# Binder design against the Methylopila inhibitor of vertebrate lysozyme

Target sequence: MAKHLWLAAALVCACASLARAEDGGRYLPDIVAGGPQAGALKTMMAGSPPSLAWIAKLEGPSGPSRMVEVSGQRREVAFICKLNRCTDNQFRVLFSADGSFAVGLLIGPGGPQFFGSPTMAERNALIATNQP

Starting minibinder: SLSPDLQGKVLNVSYAAKKFTRAAVAWMGDDEELAAKIRRLKKLFMDVYKDLLELVKKEGKENNPEIQRYLKIFDKLAKLMKEFVEILD

In silico complex, binder last:
């Protein structure tokens, strides 16, 4: 009983050490848990094929988001990838500052695919924003 | 700095560690479905950590300071996961 609680606390502490090593930014699951970005993501992915359900379900590794400027406005760019496929099956999402809308880029086996009708500036930001 | 492939492997291990930890925090001592999930998450972590270690070796990055910082954390997580799963058994 008490031993499993101490082990769970130690696991939490070790995971916090990972967060410090990763230098700021927010993980996509944390973004959608705490804000309007959950709705924006769902709206952007509406009507997508079942093969892309892993994105809205947050099924895979994510990492720290980055703040970028697009046409003079701040945007938060986050990503998620399929397990073991971060270099060739990655989804990037760009959120408006208030979290009310999202546009995205899937880097997948069939080549790049955009979601949410991004402008050219938004497309360029999605392509240029670094990831693993 | 890390290659994209190495960075991806680190993210896989971090993902597995976070999922294990969330499940472990939620375990109340009487949930056999959650216990089974925790065992599967330990296996996932060990598998993706093995893949990371193999790539570190292949790229000759064993002595890279950034890699060593991650490996120290992941080794500690691996030990804690083994101890936690022993409680389930």
């Amino acid at each position: 009983m008490a031993k499993h609680l101490w082990l769970a606390a130690a696991l939490v502490c070790a995971c916090a050490s990972l967060a410090r090593a990763e230098d700021g930014g927010r993980y996509l699951p944390d973004i959608v848990a705490g804000g309007p970005q959950a709705g924006a993501l769902k709206t952007m992915m509406a009507g997508s094929p079942p093969s892309l359900a892993w994105i809205a379900k947050l099924e895979g590794p994510s990492g720290p988001s980055r703040m970028v400027e697009v046409s003079g406005q701040r945007r938060e760019v986050a990503f998620i990838c399929k397990l073991n496929r971060c270099t060739d099956n990655q989804f990037r999402v760009l959120f408006s500052a208030d979290g009310s809308f999202a546009v995205g880029l899937l880097i997948g086996p069939g080549g790049p695919q955009f979601f949410g009708s991004p402008t050219m500036a938004e497309r360029n930001a999605l392509i240029a924003t670094n990831q693993p | 700095s890390l290659s994209p492939d190495l960075q991806g492997k680190v993210l896989n291990v971090s993902y597995a560690a976070k999922k294990f930890t969330r499940a472990a925090v939620a375990w109340m001592g009487d949930d056999e479905e959650l216990a089974a999930k925790i065992r599967r998450l330990k296996k996932l972590f060990m598998d993706v950590y093995k893949d990371l270690l193999e790539l570190v070796k292949k790229e000759g990055k064993e002595n890279n300071p950034e890699i060593q910082r991650y490996l120290k954390i992941f080794d500690k997580l691996a030990k804690l996961m083994k101890e936690f799963v022993e409680i389930l058994d």

All structures and binding changes described here were predicted by computer, not measured.

## The face along the target's N-terminal helix

The first mutant combined Arg69 to Leu with Phe84 to Ile, both in binder helix 3, and its predicted affinity trailed that of the starting sequence. Leu69 gained a contact with target Ala21. Ile84 kept target Leu7 and reached target Leu11, but gave up the packing that the larger ring had made against target His4. Neither edit could be blamed individually.

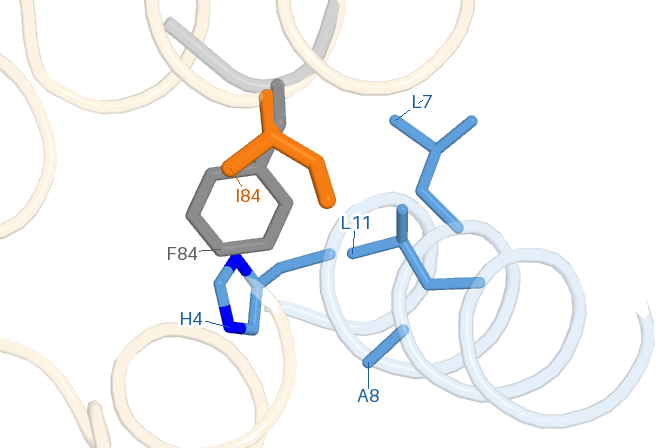
Phe84 to Ile beside target His4, Leu7 and Leu11, with the old side chain gray, the new one orange and the target's residues blue. Throughout, dashed lines are the polar contacts of just the one model drawn; the text goes by what most predictions agree on, which may be fewer bonds.

With Val25 to Thr in helix 1, the binder was predicted to grip the target about the same. Both similarly shaped side chains only grazed target Ala8 and Val12, which may be why a hydroxyl was tolerated. Val25 was kept.

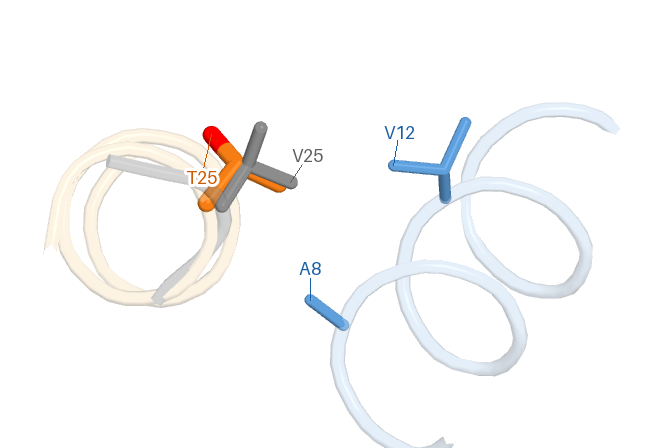
Val25 to Thr near target Ala8 and Val12.

Lys18 to Ser with Val25 to Gly sent predicted binding down. The shorter residues lost light contacts with target Tyr27 and Val12, respectively, and binder Tyr15 lost its hydrogen bond to the backbone of target Gly60. Glycine may also have loosened helix 1.

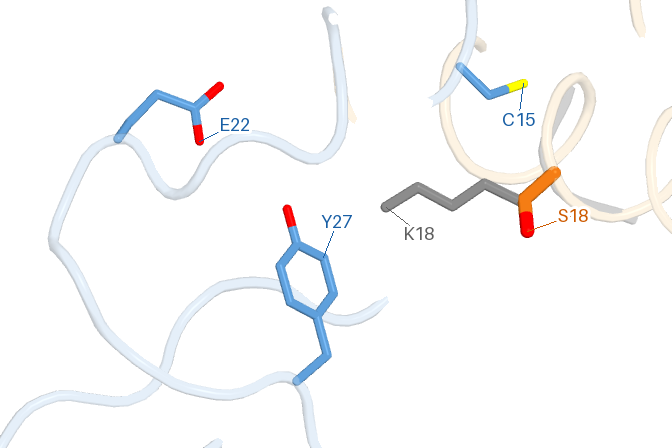
Lys18 to Ser near target Cys15, Glu22 and Tyr27.

## Binder helix 1 and the target's loops

With Tyr15 to Thr installed, the model gave a far inferior binder. The tyrosine had rested against target Gly60, Pro61 and Leu83 while hydrogen bonding to the Gly60 backbone. Threonine made no lasting contact, and binder Asn12 lost its packing on target Leu83 and Asn84, suggesting that the ring supported this whole patch. New polar contacts with target Glu22 did not compensate.

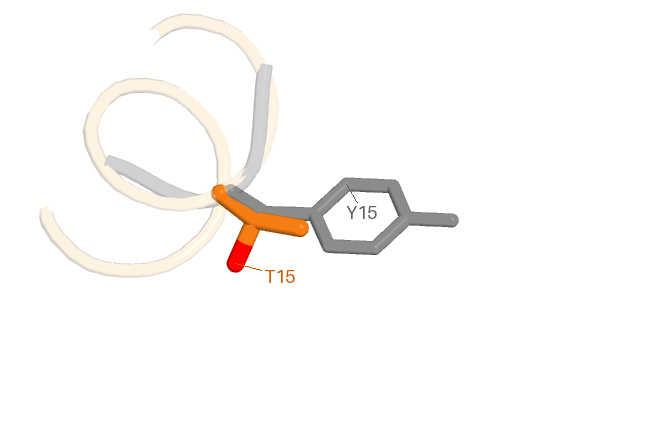
Tyr15 to Thr, with the old binder overlaid on the new pose and no target residue close enough to draw.

Relative to the parent sequence, a mutant carrying Asn12 to Gln and Leu77 to Glu was expected to bind far worse. Asn12 had hydrogen bonded to both the side chain and backbone of target Asn84, while Leu77, in helix 3, had packed against target Ala14. The mutant could not be placed reliably on the target, so its contacts offered no explanation.

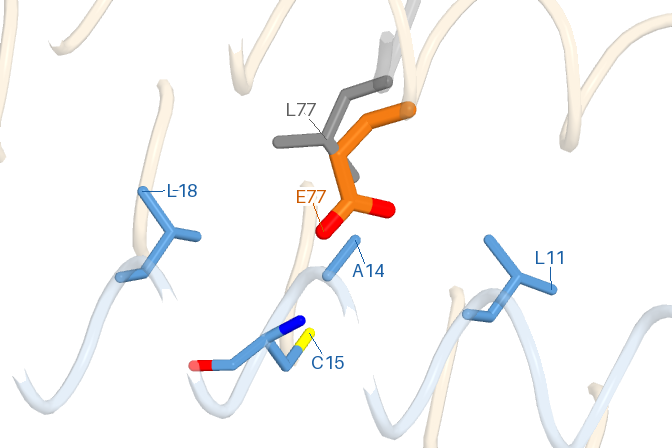
Leu77 to Glu near target Leu11, Ala14, Cys15 and Leu18.

Predicted binding with Tyr15 to Glu worsened sharply. Like threonine, glutamate found no stable partner, and binder Asn12 again lost its bond to the backbone of target Asn84. A flexible, charged side chain was probably a poor substitute for a ring lying against proline and leucine.

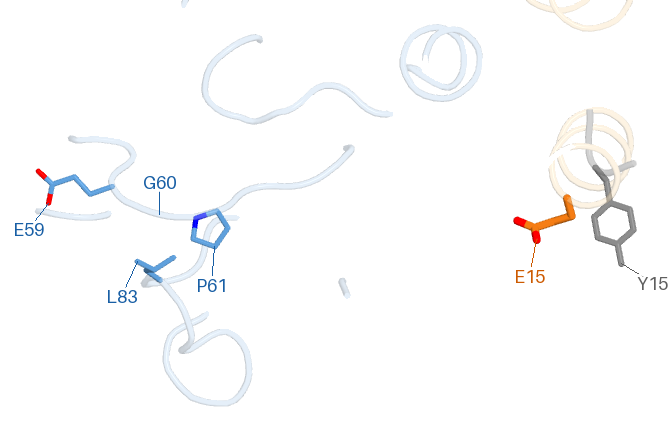
Tyr15 to Glu near target Glu59, Gly60, Pro61 and Leu83.

The computed affinity conferred by Gly8 to Ala and Asn12 to His fell far below that of the parent sequence. Ala8 packed more closely on target Cys86. His12 lay against target Pro61 and Leu83 but lost both hydrogen bonds to Asn84, and binder Tyr15 came away from target Gly60. The bulkier histidine may have disturbed this patch, although it was not tested alone.

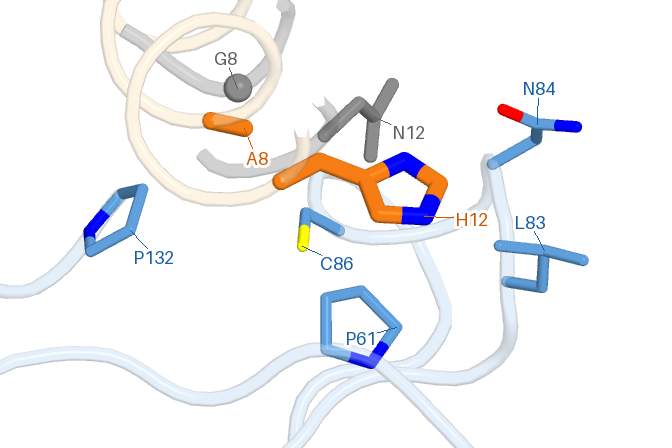
Asn12 to His and Gly8 to Ala near target Pro61, Leu83, Asn84 and Cys86.

With Tyr15 to Asp and Phe20 to Ala, the binder was modelled as gripping the target worse. Asp15 retained target Pro61 and hydrogen bonded to the backbone of target Ser62, but lost Gly60 and Leu83. Ala20 no longer reached target Leu11. The drop was smaller than with the other Tyr15 replacements, possibly because aspartate kept some hold on the loop.

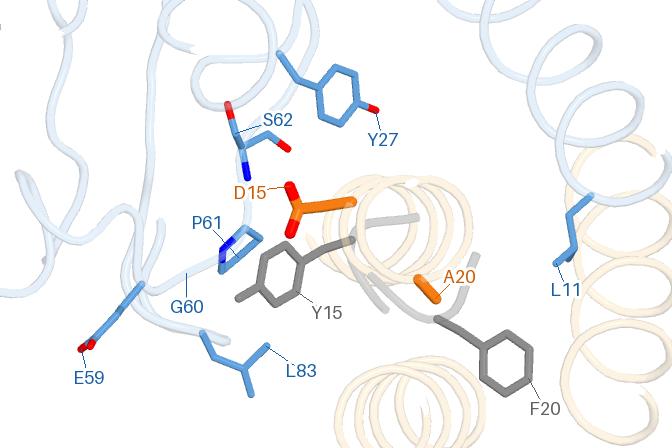
Tyr15 to Asp and Phe20 to Ala near target Leu11, Pro61, Ser62 and Leu83.

Ser14 to Thr on the binder brought predicted binding up. Serine had only brushed target Leu18, whereas threonine packed against target Tyr27, as binder Lys18 now did too. The added methyl group probably supplied a small nonpolar surface for the aromatic ring. This mutant became the parent sequence.

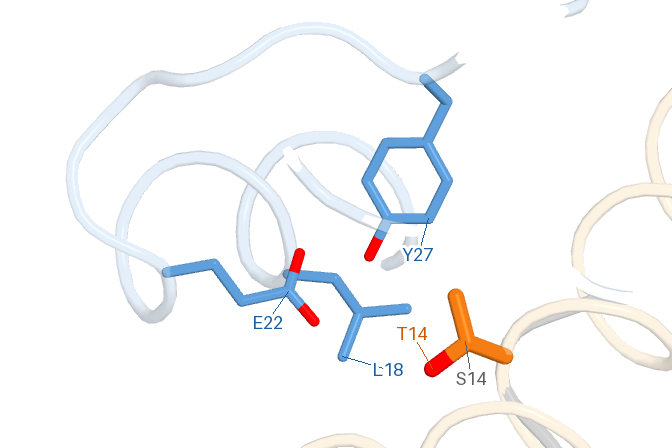
Ser14 to Thr near target Leu18, Glu22 and Tyr27.

## The helical contact and its margins

With Met28 to Lys and Glu66 to Arg installed, the prediction was for a roughly equivalent binder. Neither position, one in the loop after helix 1 and the other in helix 3, touched the target consistently before or after. The parent sequence stayed unchanged.

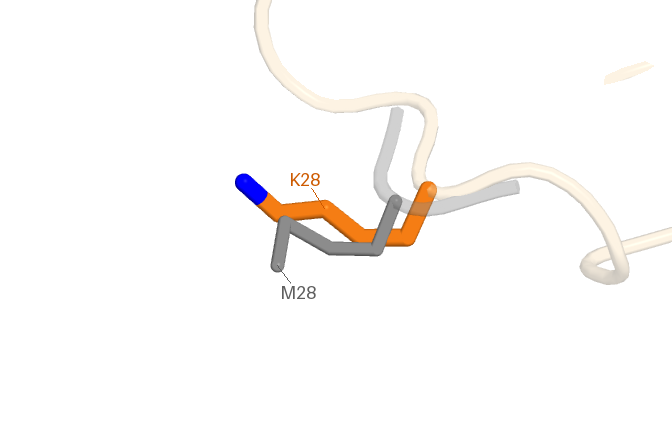
Met28 to Lys, with no target residue close enough to draw.

Relative to the parent sequence, Ala24 to Leu was predicted to bind worse. Leucine packed on target Ala8 and Leu11, which alanine had only skimmed. However, binder Thr21 lost target Leu11 and binder Phe84 lost target Leu7, so the extra bulk appeared to displace existing packing.

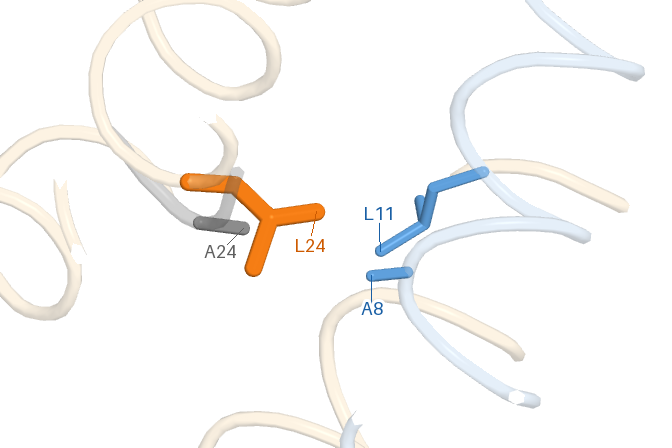
Ala24 to Leu beside target Ala8 and Leu11.

Modelled binding with Ala17 to Phe and Phe20 to Tyr worsened. Tyr20 kept the contact with target Leu11, and Phe17 spread over target Cys15 and Leu18. Those two target residues lost their packing with binder Thr21 and Phe74, respectively, and binder Thr14 left target Tyr27. Crowding by the new ring was plausible, though the added hydroxyl could also have contributed.

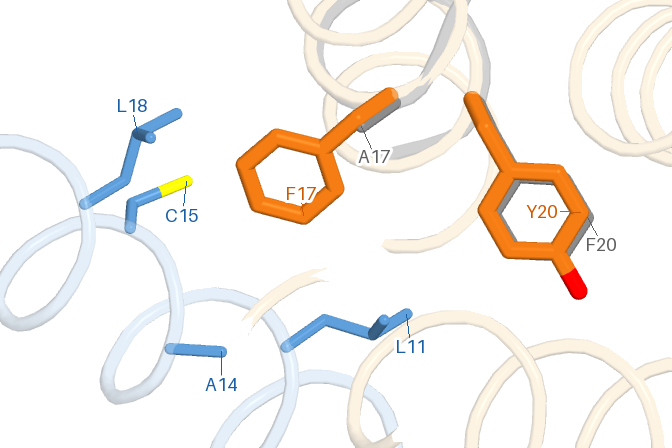
Ala17 to Phe and Phe20 to Tyr near target Leu11, Cys15 and Leu18.

The expected affinity of the mutant with Asn12 to His and Leu77 to Lys lagged far behind that of the parent sequence. The edits replaced the binder's hydrogen-bonding partner for target Asn84 and put a charge where leucine had met target Ala14. No dependable binding arrangement emerged, leaving the cause unresolved.

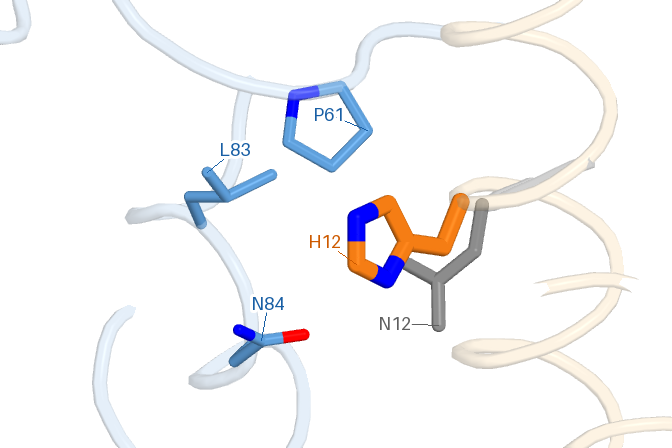
Asn12 to His near target Pro61, Leu83 and Asn84.

With Ala24 to Asp and Ile87 to Arg, the binder's predicted grip was weaker. Asp24 pressed a charged side chain against target Ala8, and binder Thr21 lost target Val12. Arg87, at the end of helix 3, gained a backbone hydrogen bond to target His4 but lost isoleucine's contact with target Leu7 and sat near the like charge of target Lys3. Either mismatch could have mattered.

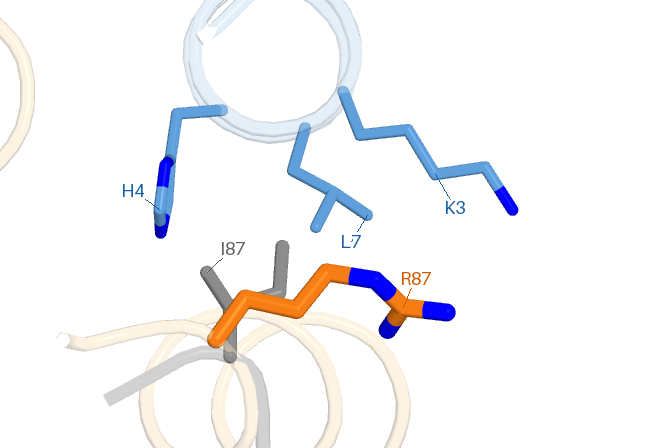
Ile87 to Arg beside target Lys3, His4 and Leu7.

## The Asn84 loop and the flanks of the interface

Asn12 to Asp with Lys42 to Tyr raised predicted binding. Aspartate, close to asparagine in size, kept the packing on target Leu83 and the hydrogen bond to the Asn84 backbone, though not the bond to its side chain. Nearby, binder Gln7, Leu11 and Tyr15 gained packing on target Pro132, Cys86 and Leu83, respectively. Position 42, in helix 2, made no regular target contact in either form, but an indirect effect could not be excluded. Both edits entered the parent sequence.

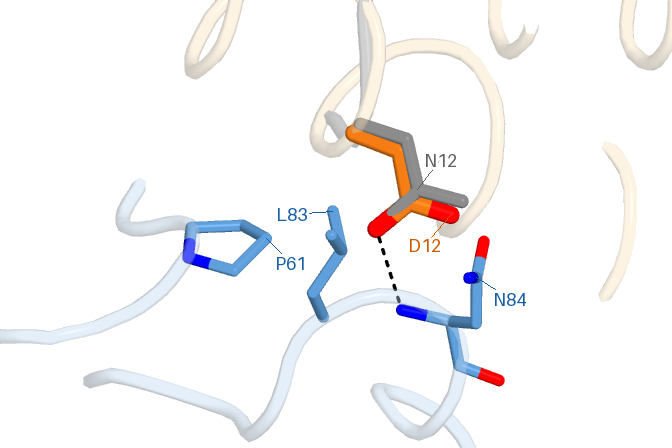
Asn12 to Asp near target Pro61, Leu83 and Asn84.

With Tyr70 to Trp and Leu77 to Glu installed, the binder was computed to be inferior. Trp70 packed on target Leu18 as tyrosine had. Glu77 stayed against target Ala14 and added a hydrogen bond to the backbone of target Cys15. The cost of burying a carboxylate may have outweighed that bond, but the effect of tryptophan was not separated.

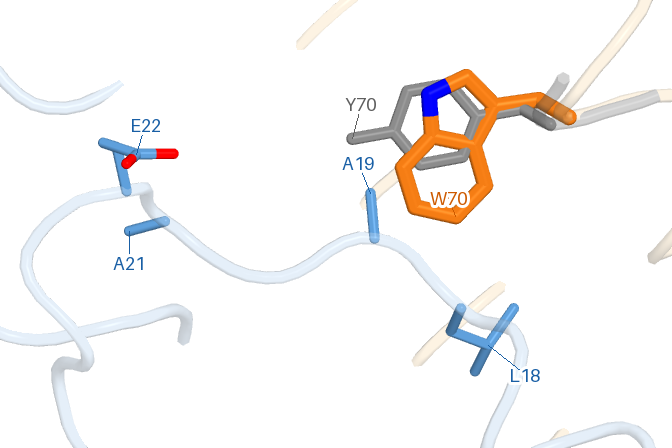
Tyr70 to Trp near target Leu18, Ala21 and Glu22.

Relative to the parent sequence, which now carried Asp12 and Tyr42, Met28 to Lys with Glu66 to Arg was predicted to bind better. Lys28 only grazed target His4, and Arg66 still had no steady partner. These contacts did not explain the gain, and the same pair had been neutral earlier. Both edits were retained.

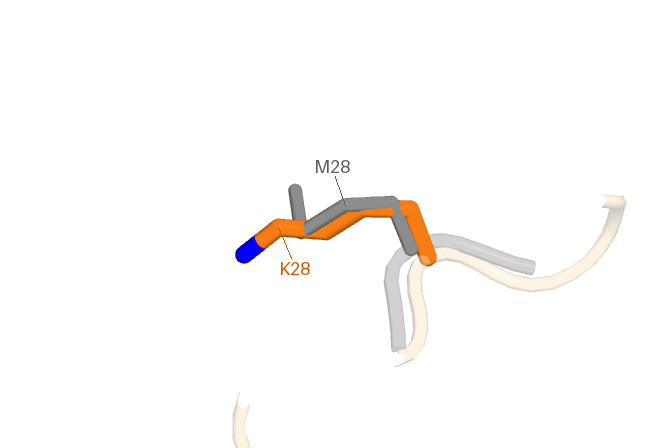
Met28 to Lys in the Asp12 and Tyr42 background, with no target residue close enough to draw.

## The interface as a whole

The best design carried Asn12 to Asp, Ser14 to Thr, Met28 to Lys, Lys42 to Tyr and Glu66 to Arg. It had a confidently modelled interface and was predicted to bind far better than the starting sequence.

Final minibinder: SLSPDLQGKVLDVTYAAKKFTRAAVAWKGDDEELAAKIRRLYKLFMDVYKDLLELVKKEGKENNPRIQRYLKIFDKLAKLMKEFVEILD

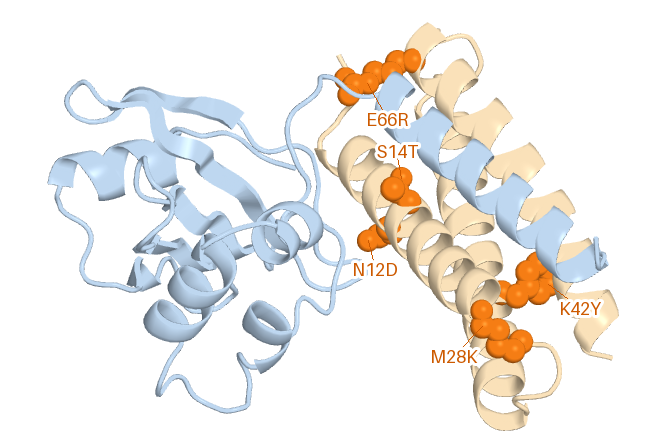
The final complex, with the target pale blue, the binder pale orange and side chains that differ from the start shown as orange spheres.

At the target's loops, the predictions favored binder Tyr15 against Gly60, Pro61 and Leu83, and a short hydrogen-bond acceptor at binder position 12 facing the Asn84 backbone. Every mutant that replaced Tyr15, or put glutamine or histidine at position 12, fared worse. Binder Leu11 supplied nonpolar packing on target Phe79, Cys86 and Pro132. At position 14, threonine against target Tyr27 was the only gain traceable to a single edit.

Along the target's N-terminal helix, the predictions favored keeping a largely hydrophobic face formed by binder Phe20, Thr21, Tyr70, Ile73, Phe74, Leu77, Leu80, Phe84 and Ile87. They favored a small alanine at position 24 and, on evidence from paired edits only, argued against bulk at 17 and charge at 24, 77 or 87. New contacts were best avoided when they displaced packing that was already in place.